Designing a nanobody against a FeoA family protein

The binder covers a surface that is part helix and part strand. The helices present aromatic and aliphatic side chains flanked by acidic ones, and a neighbouring strand offers its backbone for hydrogen bonding. This surface belongs to a FeoA family protein from Vibrionaceae, and the binder is a 119-residue nanobody. All structures and binding effects here are computed rather than measured, so they may be mistaken.

Target sequence: MFGFFKKNKEKHSQQDQQKTLFGAALHTEHKIKQIRQEDQEMAYFLNTLGCFEGEPVTIVSVLSDTYVISVKDARYSIDSDLAKTVVLY

Starting nanobody: QVQLVESGGGLVQAGGSLRLSCAASGIIFSTAIMGWYRQAPGKERELVAGILGRSGKAYYADSVKGRFTISRDNAKNTVYLQMNSLKPEDTAVYYCAAVLPDEPLNYYWGQGTQVTVSS

Here is the predicted structure of the unmutated complex.
Amino acid sequence: MFGFFKKNKEKHSQQDQQKTLFGAALHTEHKIKQIRQEDQEMAYFLNTLGCFEGEPVTIVSVLSDTYVISVKDARYSIDSDLAKTVVLY
Amino acid sequence: QVQLVESGGGLVQAGGSLRLSCAASGIIFSTAIMGWYRQAPGKERELVAGILGRSGKAYYADSVKGRFTISRDNAKNTVYLQMNSLKPEDTAVYYCAAVLPDEPLNYYWGQGTQVTVSS
């Protein structure tokens, strides 16, 4: 008979299950839900690109951990760390 | 009072190189996000390259990646833009910018330096 070993489920964190640009579908217009604030430097830099809540963003290509993204009709080369900071709907 | 002073612009032939410098004062430079922007006549100002303060990571507009390199020297409070393989399309006024960690939506700008690339 299988015993039920409950994992200690402290709290489901929305951040642990949030969809981000990291691994998101290419060539699809995504909508930014929020910019994670755990690393304020990355958040502020993403704001300088025009990445804000409600803004559309598209992944143009992914190669060797480099994401080319399009936001406000401009293309930028970012890394996976920045991609993980952009939360999508 | 924050001051950003660009230098190193000029006229250059296509395929040539220039190095821009931006000397900063009145900020804690090592924590500032520094960037280079450019504005061609009749166009909006656009980000060319940015460099983070703490991590030192650099990011580029796709149009300049592989040709331009942003770097910083915290001992000299200076950010650089090495521009190689220049094209006439790179002709613009280039602006240094700073974003401070305690003023995240307040950009500080230099007065700009003209770069002209002849065909």

Numbering is sequential along each chain and follows no antibody scheme. At the start, the binder's CDR2 meets target E41 and F45 and the stretch from I78 to L82. CDR1 contributes I33, the framework lies along the target strand at R75 to S77, and CDR3 reaches target Y44, T48 and F52. Each candidate makes one swap in the incumbent, the best design so far.

Candidate 1. The complex between the target and the N106Q variant is predicted to be tighter than the starting one. Neither amide keeps a steady target contact at this CDR3 position. Nearby, binder E103 gains a backbone hydrogen bond to target Y44, while binder P104 leaves that ring. The benefit may therefore be indirect, through a shift in the loop. N106Q is carried forward.

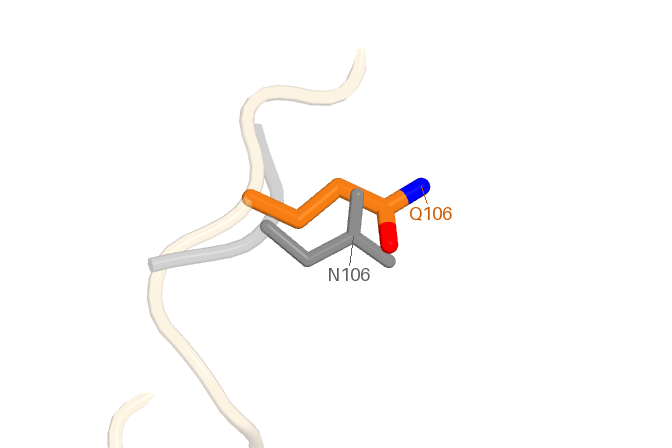
N106Q, with the old side chain in gray and the new in orange; target residues, blue in close-ups, are too distant to appear here. Throughout, dashed lines are the polar contacts of just the one model drawn; the discussion ignores those that don't recur across predictions.

Candidate 2. After L105Y, the binder is predicted to hold the target far more loosely than the incumbent does. This CDR3 leucine grazes target Y44, N47, T48 and F52, whereas tyrosine settles against target F52. Binder I33 loses target F45, and the binder's E103 bond to target Y44 gives way to a P104 contact. The larger ring may displace its neighbours.

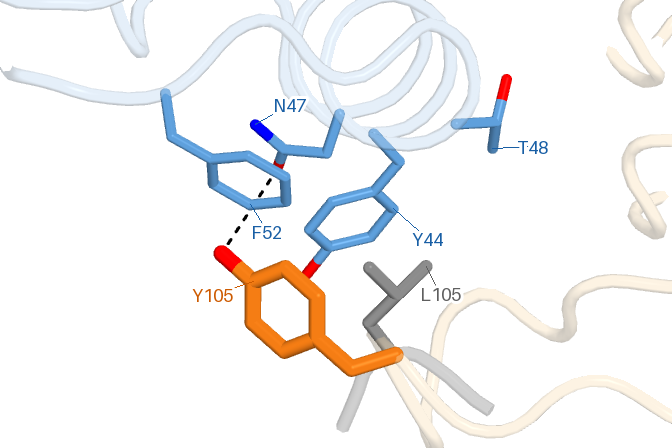
L105Y beside target Y44, N47, T48 and F52.

Candidate 3. The P101E variant is set against the incumbent, and its predicted binding is inferior. The CDR3 proline makes backbone hydrogen bonds to target Q40 and Y44. Glutamate only brushes Y44, and binder E103 loses its bond there too. Proline's restricted backbone plausibly helps shape the loop against the helix.

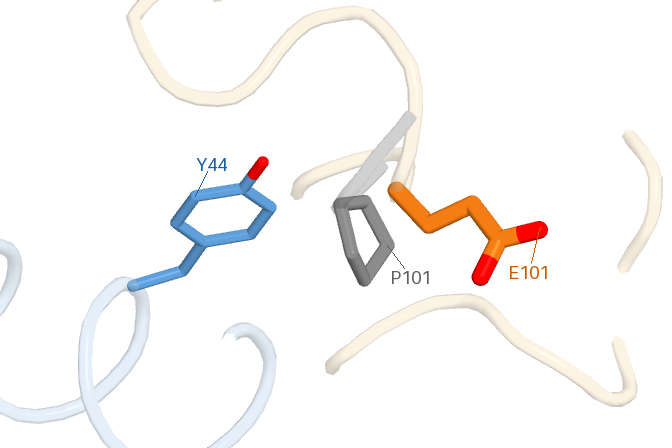
P101E beside target Y44.

Candidate 4. With Y107F, the modelled complex is much weaker than the incumbent's. Either ring rests on target T48 from CDR3. Elsewhere, binder R54 stops leaning on target E41 and binder E103 loses its bond to target Y44, although binder L105 gains target F52. The hydroxyl appears to matter, but the direct contacts do not show why.

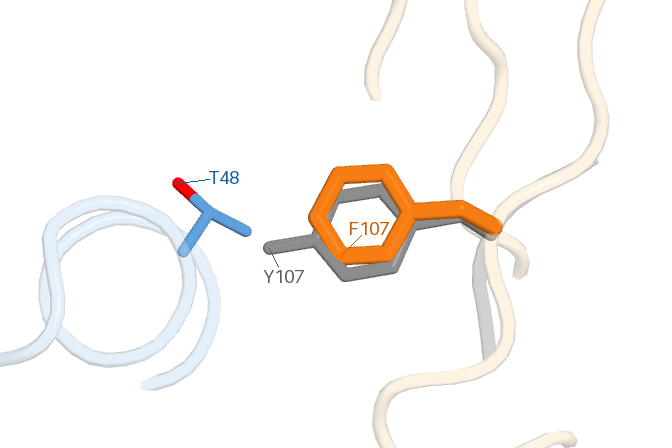
Y107F beside target T48.

Candidate 5. After L52F, the binder's computed grip is far looser than the incumbent's. The CDR2 leucine nestles against target E41 and F45. With phenylalanine, the binder cannot be placed reliably, so its new contacts are unknown. A broad, rigid ring may fit poorly where leucine sits.

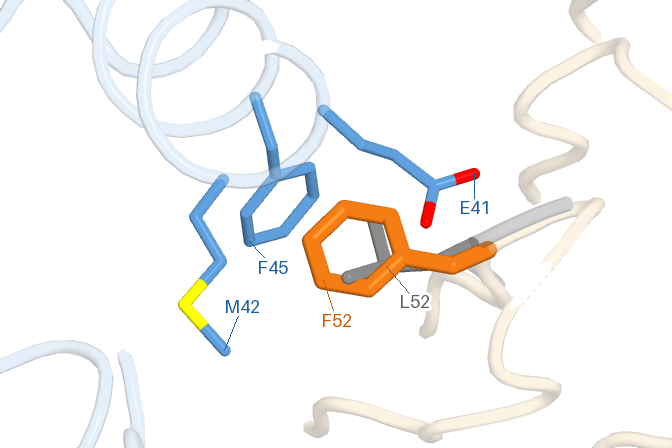
Binder swap L52F with target E41, M42 and F45.

Candidate 6. Set against the incumbent, L52V shows greatly inferior predicted binding. Again, no trustworthy arrangement of the complex emerges. Valine is hydrophobic like leucine, but shorter and branched closer to the backbone. This suggests that the patch at target E41 and F45 selects for shape as well as hydrophobicity.

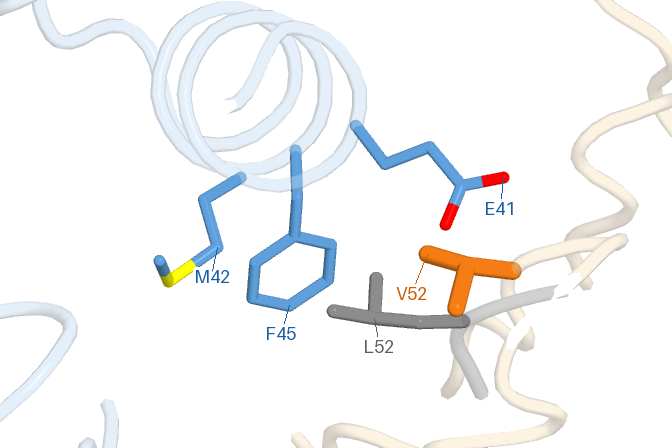
Binder swap L52V with target E41, M42 and F45.

Candidate 7. The G50Y complex is predicted to be far less tight than the incumbent's. This CDR2 glycine lies just within reach of target F45, and with tyrosine the binding geometry becomes uncertain. Glycine has no side chain, so one reasonable inference is that there is too little room here for a large ring.

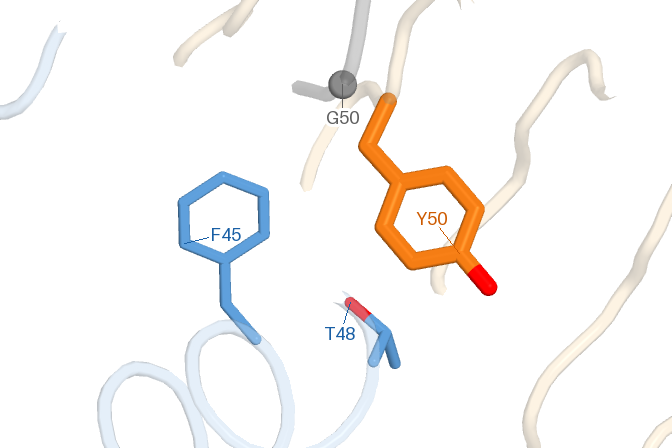
G50Y with target F45 and T48.

Candidate 8. After Y59A, the binder is expected to hold on much more loosely than the incumbent. The CDR2 tyrosine lies across target F45, I78, D79 and L82 and hydrogen-bonds to D79. Alanine touches only target F45 and L49. Binder L47 also loses target F45, and binder S55 loses its backbone bond to target E41. Tyrosine seems suited to this spot because it can cover hydrophobic side chains while bonding to their polar neighbour.

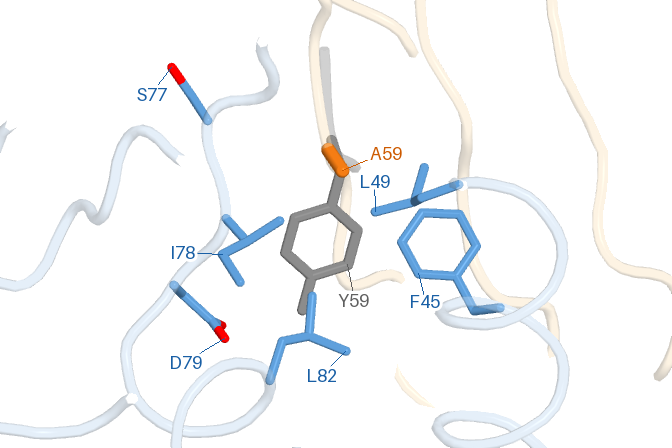
Y59A among target F45, L49, S77, I78, D79 and L82.

Candidate 9. The G53P variant is compared with the incumbent, and its computed binding is superior. Glycine's backbone hydrogen bond to target E41 is replaced by proline resting against that residue. Binder L52, V99 and P101 gain close contact with target M42, T48 and Y44, respectively. Binder I33 loses target E41, and binder E103 loses its bond to target Y44, so that bond appears dispensable. Proline may stiffen CDR2 in a shape that seats the binder well. G53P joins N106Q in the incumbent.

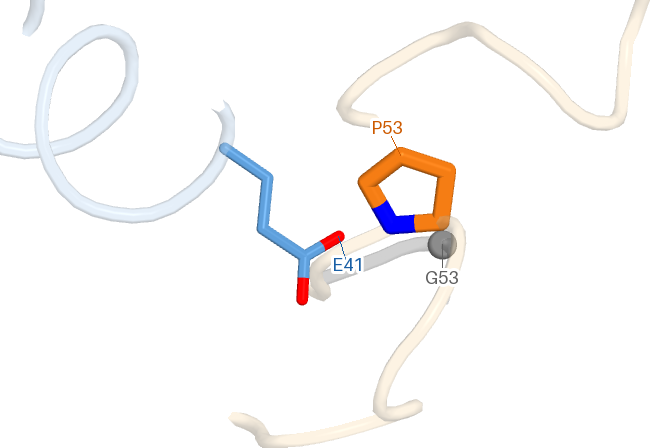
G53P beside target E41.

Candidate 10. With V99S, the complex is predicted to be much weaker than the incumbent's. Serine keeps this CDR3 position's contact with target T48 and adds a backbone hydrogen bond to target Y44, as do binder T31 and I33. Binder K65 also bonds to target T66. However, binder L47, L52 and Y59 lose target F45, M42 and I78, respectively. The added hydrogen bonds apparently do not repay the lost hydrophobic contact.

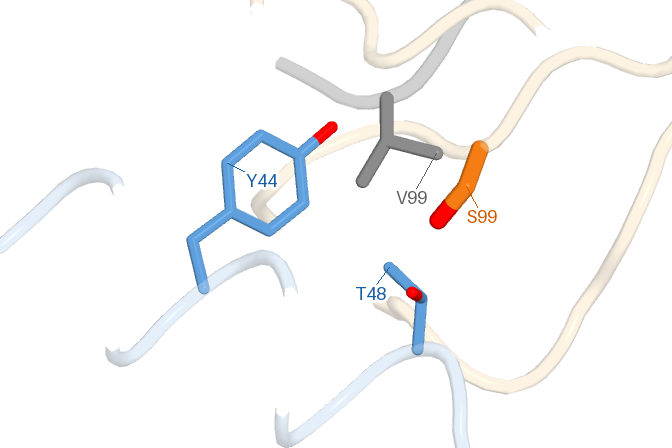
V99S with target Y44 and T48.

Candidate 11. After P101R, the modelled hold on the target is looser than the incumbent's. Proline sits against target Y44. Arginine keeps that contact and also touches and hydrogen-bonds to target Q40, while binder L105 gains target N47. These additions do not explain the decline. As with glutamate, the cost may lie in giving up proline's rigidity.

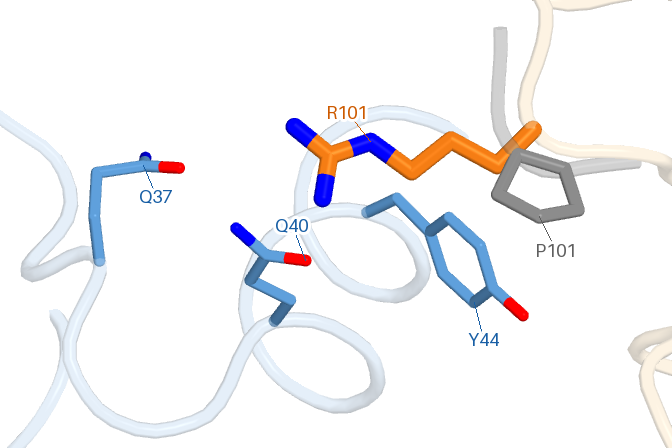
P101R with target Q37, Q40 and Y44.

Candidate 12. Set against the incumbent, K57G is far inferior in predicted binding. The CDR2 lysine forms salt bridges with target D79 and D81, and the glycine variant yields no dependable model of the complex. A positive charge at this acidic patch probably helps anchor the binder, though glycine may also make the loop more flexible.

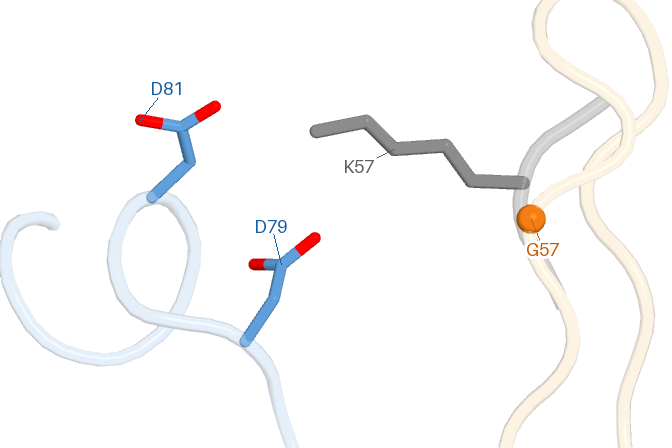
K57G with target D79 and D81.

Candidate 13. The L105F complex is computed to be far less tight than the incumbent's. Leucine now rests on target Y44, whereas phenylalanine lies against target N47 and F52. Binder V99 loses target T48, and binder P101 loses target Y44. As with tyrosine, an aromatic ring finds target F52, seemingly at the expense of the surrounding fit.

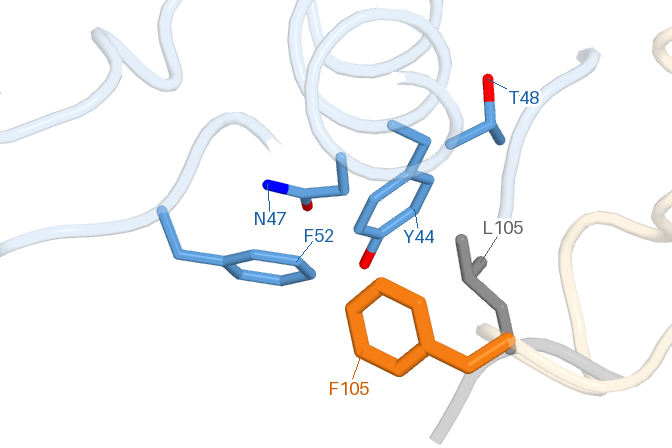
L105F beside target Y44, N47, T48 and F52.

Candidate 14. After L105G, the binder is predicted to grip much more loosely than the incumbent. Leucine's contact with target Y44 disappears, and glycine makes no lasting replacement. Binder P104 moves onto that ring, but binder V99 loses target T48. Removing the side chain may leave this part of CDR3 unsupported.

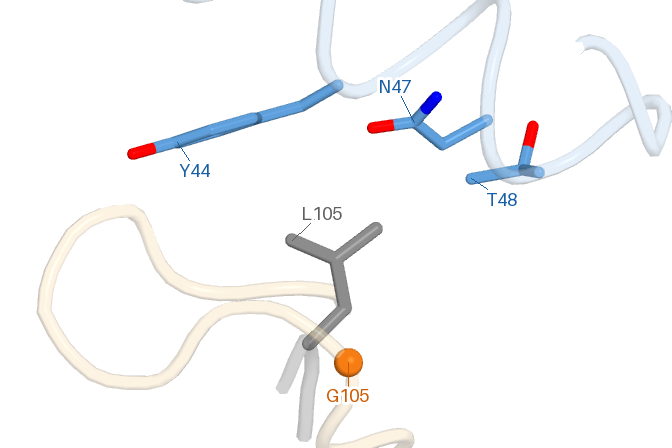
L105G with target Y44, N47 and T48.

Candidate 15. The L105N variant is weighed against the incumbent, and its modelled binding is inferior. Asparagine gives up the contact with target Y44 and finds no stable partner, and binder V99 again loses target T48. Since asparagine is close to leucine in size but polar, the position seems to favor hydrophobic character as well as moderate bulk.

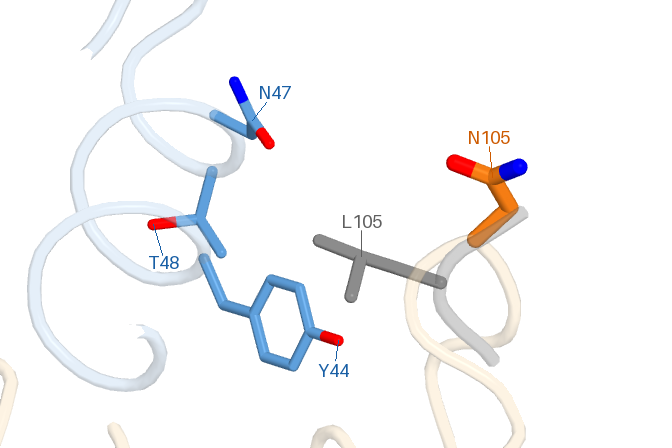
L105N with target Y44, N47 and T48.

Candidate 16. With L52A, the predicted complex is far weaker than the incumbent's. Alanine still touches target E41 and F45 but no longer reaches M42. Binder L47 loses target F45, and binder Y59 loses both its close contact and its hydrogen bond with target D79. Together with phenylalanine and valine, this suggests that leucine's particular length and shape help seat CDR2.

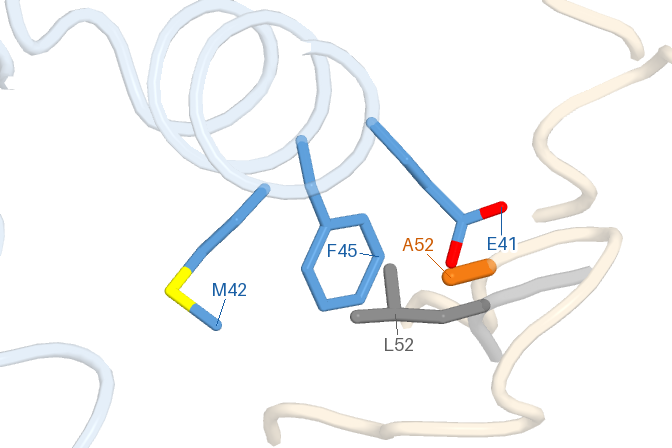
Binder swap L52A with target E41, M42 and F45.

The best design overall is G53P/N106Q. It is predicted to bind far more tightly than the starting nanobody, and its interface is modelled with confidence.

Final nanobody: QVQLVESGGGLVQAGGSLRLSCAASGIIFSTAIMGWYRQAPGKERELVAGILPRSGKAYYADSVKGRFTISRDNAKNTVYLQMNSLKPEDTAVYYCAAVLPDEPLQYYWGQGTQVTVSS

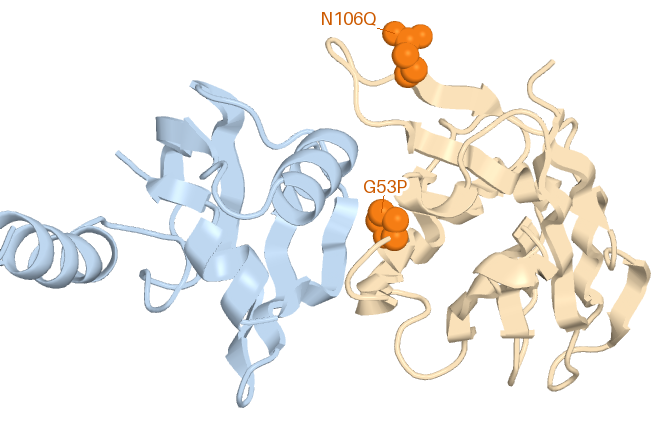
The whole final complex, with the target in pale blue, the binder in pale orange and the G53P/N106Q side chains as orange spheres.

Against this target, the predictions favor an interface built around CDR2. They call for leucine at binder position 52 against target E41, M42 and F45, and proline at 53 against target E41. They also favor lysine at binder position 57, facing target D79 and D81, and tyrosine at 59, spanning target F45, I78, D79 and L82. Framework Y60 and D62 pair with the backbone of target S77 and R75, although no swap tests them.

In CDR3, the predictions favor hydrophobic V99, rigid P101, aliphatic L105 and hydroxyl-bearing Y107 over target Y44 and T48, with glutamine preferred to asparagine at binder position 106 despite its lack of steady contact. In the binder, they disfavor a large ring at 50, resizing the leucine at 52, stripping the side chains at 57 or 59, and placing serine at 99, a charge at 101 or phenylalanine at 107. Aromatic, polar or absent side chains at 105 also fare poorly. Extra hydrogen bonds are not enough to improve predicted binding here when they come at the cost of hydrophobic fit or loop rigidity.